Biochemist: The target is chymotrypsin inhibitor-2 from Pooideae: MSSVKKKPEGGNTDAAHHHSQKTEWPELVGKSVEEARKVILQDKPEARIIVLPLGTIVTMEYRIDRVRLFVDRLNTIAQVPRVG

The starting nanobody, numbered sequentially along the chain: QVQLVESGGGLVQPGGSLRLSCAASGFTFSDSQMNWYRQVPGQGLEWVTSIDEDGYAYYADSVKGRFTVSRDNPKSTVSLQMNSLKPEDTGVYYCMAAVYGDGVTLHWGQGTQVTVSS

Modelled complex:
Amino acid sequence: MSSVKKKPEGGNTDAAHHHSQKTEWPELVGKSVEEARKVILQDKPEARIIVLPLGTIVTMEYRIDRVRLFVDRLNTIAQVPRVG
Amino acid sequence: QVQLVESGGGLVQPGGSLRLSCAASGFTFSDSQMNWYRQVPGQGLEWVTSIDEDGYAYYADSVKGRFTVSRDNPKSTVSLQMNSLKPEDTGVYYCMAAVYGDGVTLHWGQGTQVTVSS
Repeated sequence: MSSVKKKPEGGNTDAAHHHSQKTEWPELVGKSVEEARKVILQDKPEARIIVLPLGTIVTMEYRIDRVRLFVDRLNTIAQVPRVG
Repeated sequence: QVQLVESGGGLVQPGGSLRLSCAASGFTFSDSQMNWYRQVPGQGLEWVTSIDEDGYAYYADSVKGRFTVSRDNPKSTVSLQMNSLKPEDTGVYYCMAAVYGDGVTLHWGQGTQVTVSS
């Protein structure tokens, strides 16, 4: 009886695939814009960050490179940052 | 001191055009994200457009194809060309700067009135 060892089909997890999967940063609520920008760019170097006052009426347009930061009157992140 | 001064508002008929300008001083303009917001009577503050430090521009759906934002870093100005104006565009238009430095701070101008009416 010969034993046959199946080679695993090579799934490569690369850094680009890993980066594209993070789409929200709940840990940033309550942080400053400066700290949030640093963390987001570390996780998603291509991110285009747009800072908005909380309550701003925005469109439903989705942009995979955009991350909106909604801030309160103290410039603190008030809503979970998300890709879109 | 950071200053943002809007200009170019006025009364215009539907279908007309206006060009708004925002003159900035007191910070490194090329390091800023610049924005236009508007206050429409009976509604909250509405985001209109942003232009980041690299010149990438984003627009609200209601203004796409009609409005164009641009920046002139040597002159420390951001401009908003507003074409095909509608009565719904009536409001006070504010320039806002997100200034990157010792931290990120938001600065607002005093606003300029745009009225679109027959």

Structural biologist: The structures are models, so every effect on binding is computed rather than measured.

Biochemist: What does the first trial, G103T in the binder's CDR3, do?

Structural biologist: It is predicted to strengthen binding, and becomes the incumbent. Glycine and threonine both only graze target E34, so local contacts don't explain it. Elsewhere, binder E46 meets target I57, and binder Y58 and D61 gain hydrogen bonds to target D65 and T59, respectively.

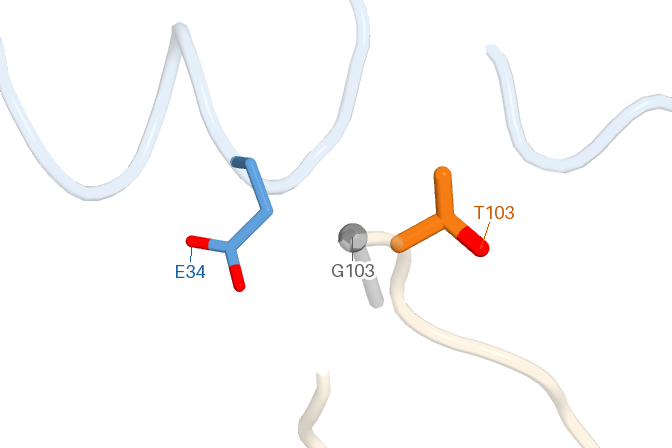
G103T near target E34, with the old side chain gray, the new one orange and target residues blue. Only one of the repeated predictions is pictured each time, with dashes for its possible hydrogen bonds; the description keeps to bonds found in a majority of the models.

Biochemist: Next, S50W+Y100F+L106F?

Structural biologist: Computed binding goes up, and all three are carried forward. In CDR2, W50 keeps serine's contact with target I50. In CDR3, residue 100 moves from target R37 to V51, while F106 extends leucine's V51 contact to L52, P53 and V71. An aromatic ring plausibly suits that hydrophobic patch, though no mutation can take sole credit.

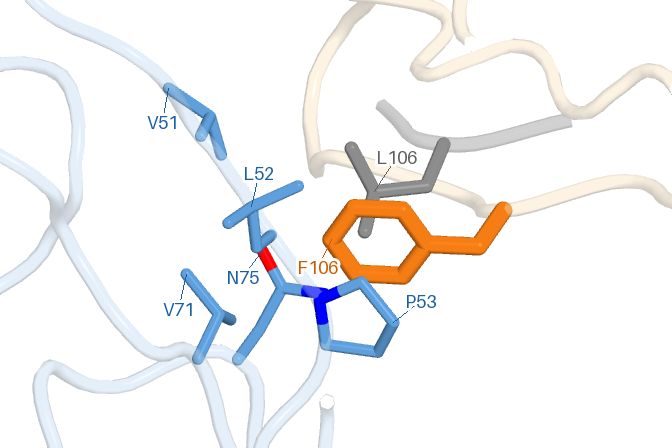
L106F with target V51, L52, P53, V71 and N75.

Biochemist: How does V104L fare in CDR3?

Structural biologist: It is predicted to weaken binding sharply. Like valine, leucine touches target V33 and V51 and hydrogen-bonds through its backbone to N75. Binder T103 loses its N75 contact, but the contacts hardly explain so large a drop.

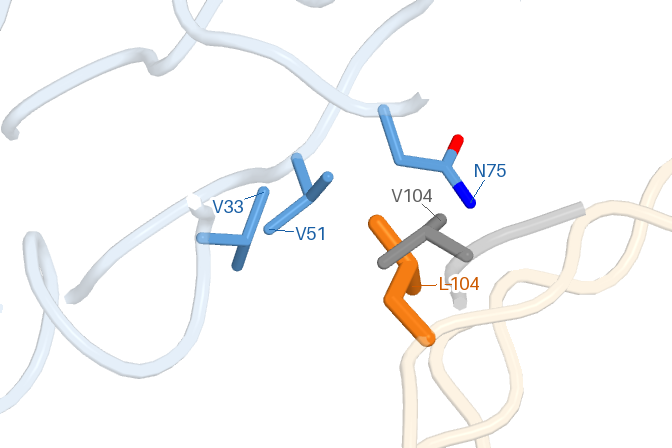
V104L with target V33, V51 and N75.

Biochemist: And D52Y+F106G?

Structural biologist: The pair is expected to hurt badly, and yields no reliable model of the complex. Tyrosine cannot replace the salt bridge from CDR2's D52 to target R48, and glycine leaves no side chain for the hydrophobic patch. Either could be responsible.

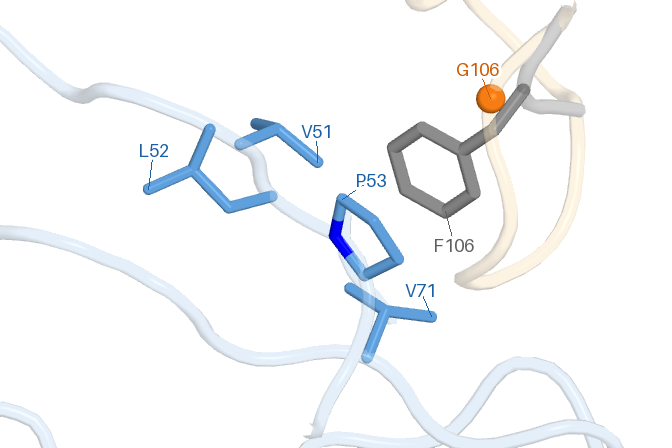
F106G, laid onto the earlier pose, with target V51, L52, P53 and V71.

Biochemist: What about D52W+V104D?

Structural biologist: Computed binding falls steeply, and the binder's placement is uncertain. The charge facing target R48 is removed, while a carboxylate replaces the valine beside target V33 and V51, where shedding water would probably be costly.

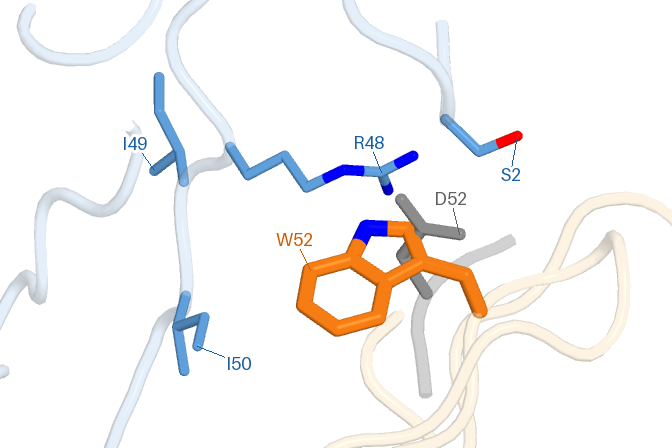
D52W with target S2, R48, I49 and I50.

Biochemist: What happens with Q33Y+D54N+F100M?

Structural biologist: This is predicted to be very damaging, with no trustworthy pose. In the incumbent, CDR1's Q33 hydrogen-bonds to the backbone of target I49 and V51, binder F100 rests against V51, and binder D54 has no stable partner. Losing the glutamine's amide may matter, but it isn't tested alone.

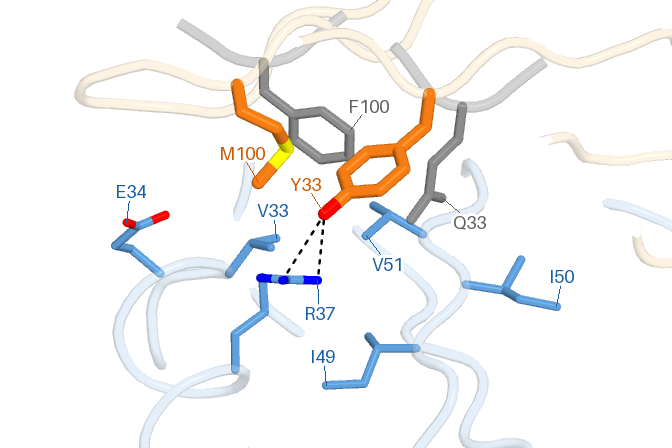
Q33Y and F100M with target V33, E34, R37, I49, I50 and V51.

Biochemist: And V104I?

Structural biologist: It is predicted to be tolerated, with no real gain, so valine stays. Isoleucine keeps target V33 and the backbone bond to N75, but loses V51. Like valine, and unlike leucine, it branches at the beta carbon, which may suit this loop.

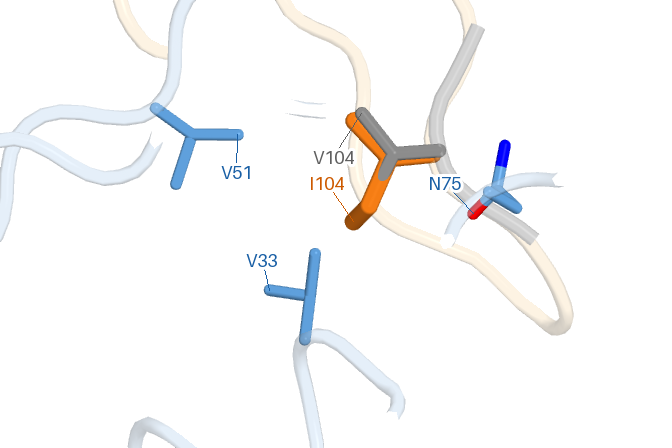
V104I with target V33, V51 and N75.

Biochemist: What comes of N35S+Y56M+F106Y?

Structural biologist: Computed binding drops a long way, and no dependable pose emerges. CDR1's N35 only brushes target L52 in the incumbent. The other mutations remove CDR2's ring against target R48 and add a hydroxyl at the hydrophobic patch; their effects can't be separated here.

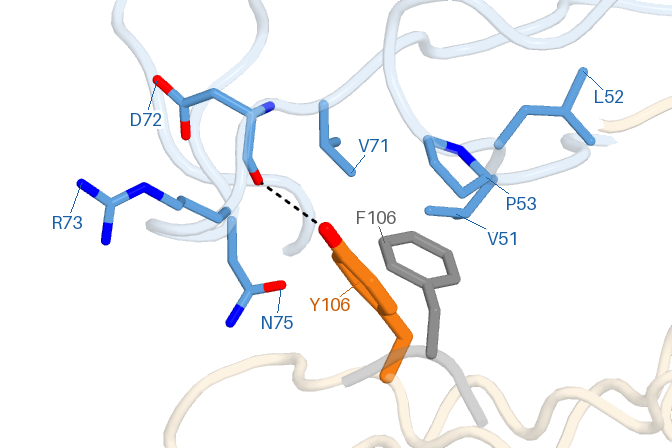
F106Y with target V51, L52, P53, V71, D72, R73 and N75.

Biochemist: And W50E+T103V+F106A?

Structural biologist: Together they are expected to hurt severely, leaving the complex poorly defined. A charge replaces the tryptophan against target I50, the threonine beside target N75 loses its hydroxyl, and alanine replaces the ring at 106. Lost hydrophobic burial is a reasonable guess.

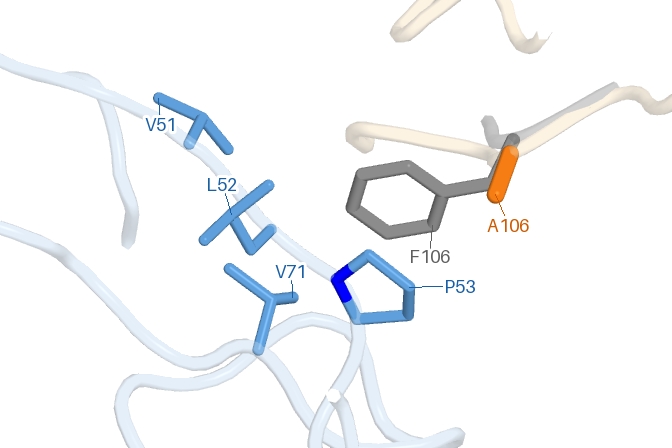
F106A, laid onto the earlier pose, with target V51, L52, P53 and V71.

Biochemist: How about Y58R in CDR2?

Structural biologist: It is predicted to weaken binding greatly. Tyrosine lies against target R48, I50, R63 and R66 and hydrogen-bonds to D65. Arginine makes a salt bridge to D65, but keeps only R63 among those packing partners and brings positive charge near R63 and R66. Repulsion and lost packing probably outweigh the bridge.

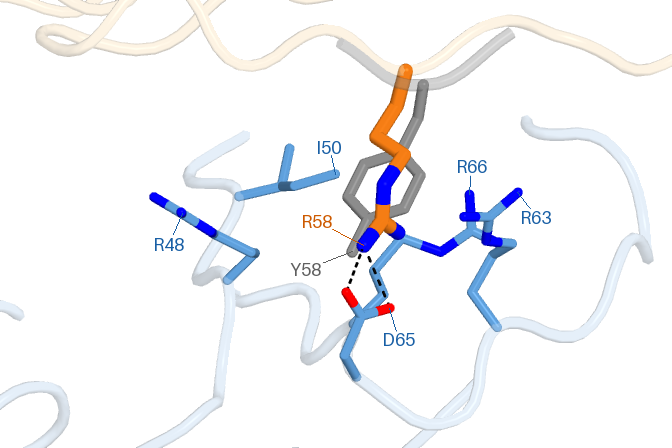
Y58R with target R48, I50, R63, D65 and R66.

Biochemist: What does E53D do in that loop?

Structural biologist: It is predicted to be advantageous, giving a new incumbent. Glutamate only skims target R37, and aspartate has no lasting contact. However, neighboring binder D54 gains a salt bridge to target R48, so the benefit may be indirect.

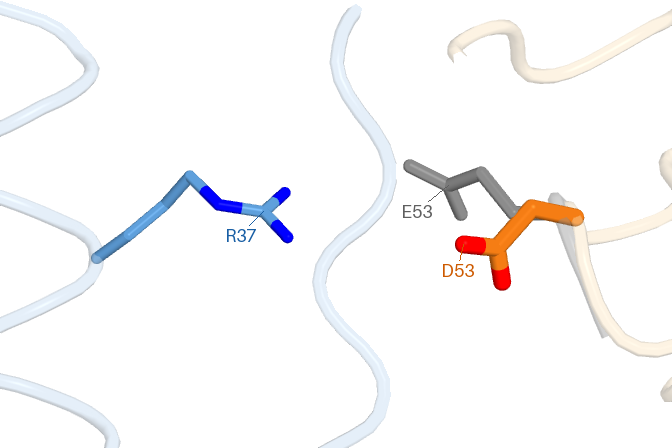
E53D with target R37.

Biochemist: And F106I?

Structural biologist: Computed binding goes down sharply. Phenylalanine covers target V51, L52, P53 and V71, whereas isoleucine scarcely reaches V51, V71 and N75. Bonds from binder Y59 and D61 to target R63 also disappear. Hydrophobicity alone seems insufficient without the ring's size and shape.

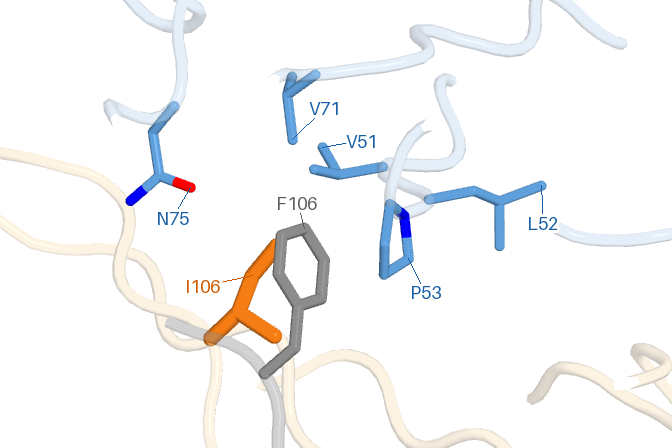
F106I with target V51, L52, P53, V71 and N75.

Biochemist: What about Y56K?

Structural biologist: It is expected to hurt greatly, and the model finds no convincing pose. Here the tyrosine leans on target R48 and hydrogen-bonds to D65. Lysine removes the ring and would probably put positive charge beside that arginine.

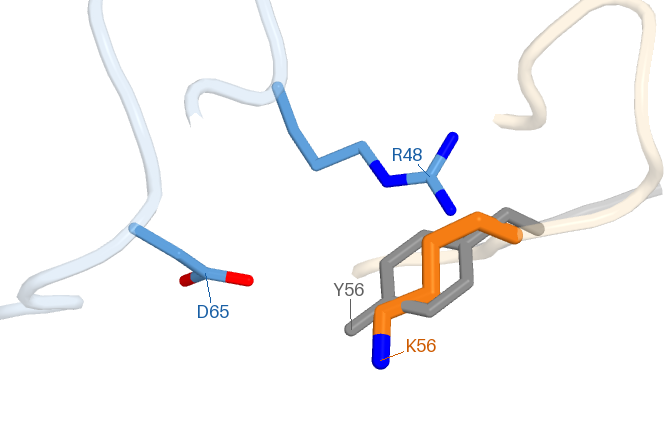
Y56K with target R48 and D65.

Biochemist: How does D52E+Y56V+F100M turn out?

Structural biologist: It is predicted to weaken binding drastically, without a reliable pose. Glutamate keeps the charge that pairs with target R48 but changes its reach, while the rings against target R48 and V51 both go. The blame can't be assigned.

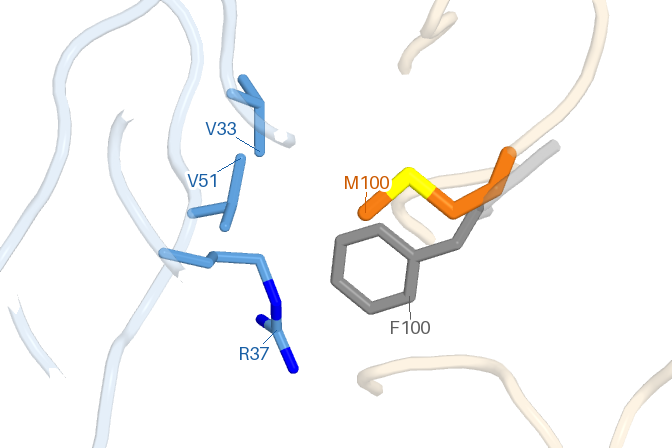
F100M, laid onto the earlier pose, with target V33, R37 and V51.

Biochemist: And Y58W+F100G+F106H?

Structural biologist: Computed binding plunges, and the docking is uncertain. Tryptophan lacks the hydroxyl that binder Y58 offers target D65, glycine gives up the side chain against target V51, and histidine brings a smaller, polar ring to the hydrophobic patch. Any could contribute.

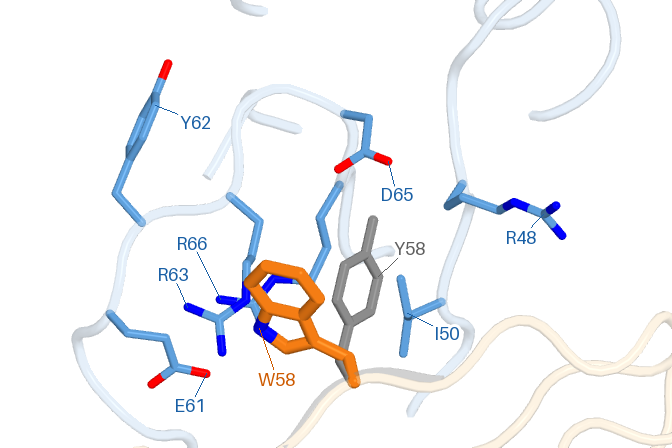
Y58W, laid onto the earlier pose, with target R48, I50, E61, Y62, R63, D65 and R66.

Biochemist: What about D52E+T103D+V104T?

Structural biologist: The combination is predicted to be highly damaging, with no credible pose. It lengthens the acid facing target R48, adds charge beside target N75 and puts a hydroxyl near target V33. This trial can't judge them individually.

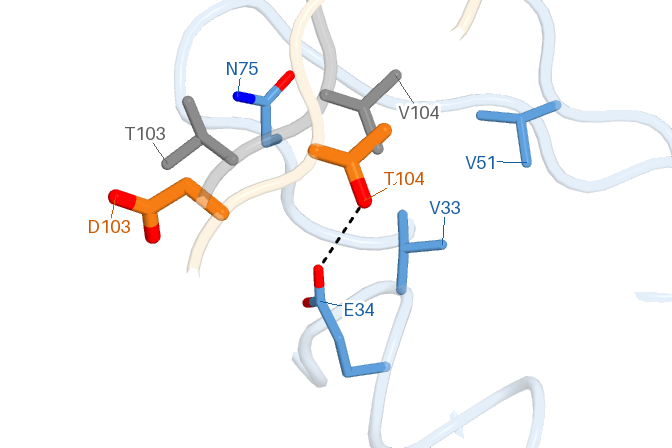
V104T and T103D with target V33, E34, V51 and N75.

Biochemist: And F106Y alone?

Structural biologist: It is expected to hurt badly, and again the binder can't be placed reliably. The only addition is a hydroxyl, which suggests that the patch formed by target V51, L52, P53 and V71 lacks room or a polar partner for it.

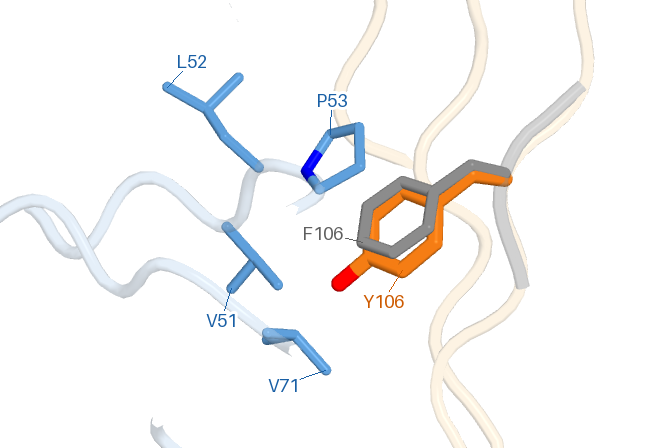
F106Y, laid onto the earlier pose, with target V51, L52, P53 and V71.

Biochemist: What does W50S+T103A+F106L do?

Structural biologist: Computed binding goes far down, and the pose shifts. Serine loses tryptophan's contacts with target R48 and I50, alanine trades target N75 for a glancing contact with E34, and leucine only skims the hydrophobic patch. That fits a need for large rings, without isolating either.

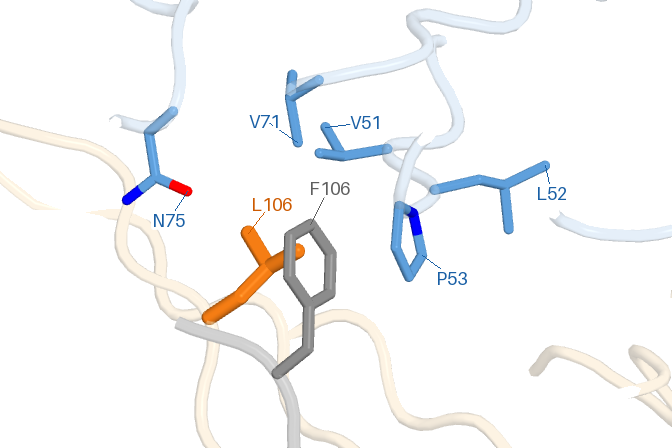
F106L with target V51, L52, P53, V71 and N75.

Biochemist: And Y59I+V104T?

Structural biologist: The pair is predicted to strengthen binding, and is kept. CDR2's residue 59 retains its backbone hydrogen bond to target R63. Binder T104, still beta-branched, keeps target V33 but exchanges V51 and N75 for backbone and side-chain hydrogen bonds to E34. Framework L45 and E46 engage target I57, although binder F106 loses target L52. Neither mutation is isolated, and T104 also appears in an earlier losing combination.

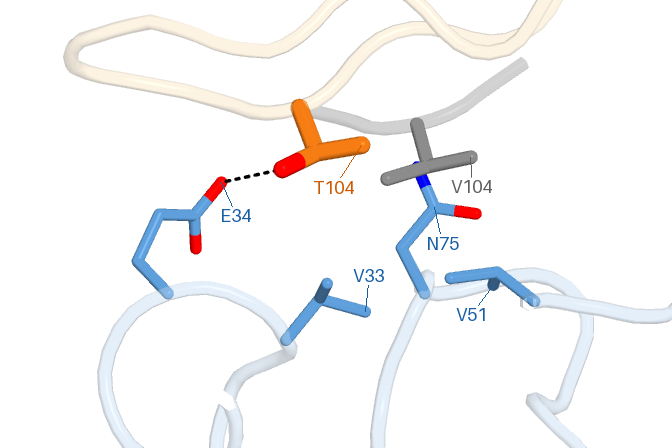
V104T with target V33, E34, V51 and N75.

Biochemist: Which design is best overall?

Structural biologist: This incumbent, with S50W+E53D+Y59I+Y100F+G103T+V104T+L106F, has a confidently modeled interface and is predicted to bind far better than the start: QVQLVESGGGLVQPGGSLRLSCAASGFTFSDSQMNWYRQVPGQGLEWVTWIDDDGYAYIADSVKGRFTVSRDNPKSTVSLQMNSLKPEDTGVYYCMAAVFGDTTTFHWGQGTQVTVSS

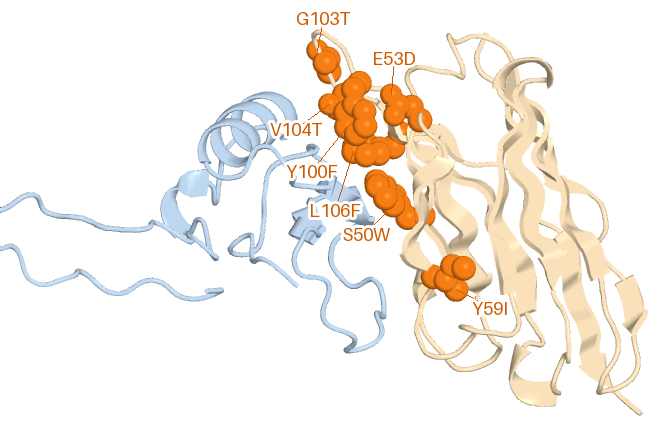
The final complex, with the target pale blue, the binder pale orange and side chains that differ from the start as orange spheres.

Biochemist: So what does this target want from a binder?

Structural biologist: The predictions favor aromatic and acidic CDR2 side chains around target R48 and I50: binder W50, Y56 and Y58 for packing, and D52 and D54 for salt bridges. The evidence is clearest for the tyrosines, since W50 and D52 change only in combinations.

In CDR3, they favor phenylalanine at 106 against target V51 and V71, and a beta-branched residue at 104 beside target V33, where threonine can also bond to E34. Threonine at 103 and aspartate at 53 are expected to help, perhaps indirectly. Binder Q33 bonds to the backbone of target I49, while framework Y37, L45, W47 and W108 complete the interface along target L52 to I57.

Avoid positive charge at binder 56 and 58, leucine at 104, and smaller or more polar replacements for F106.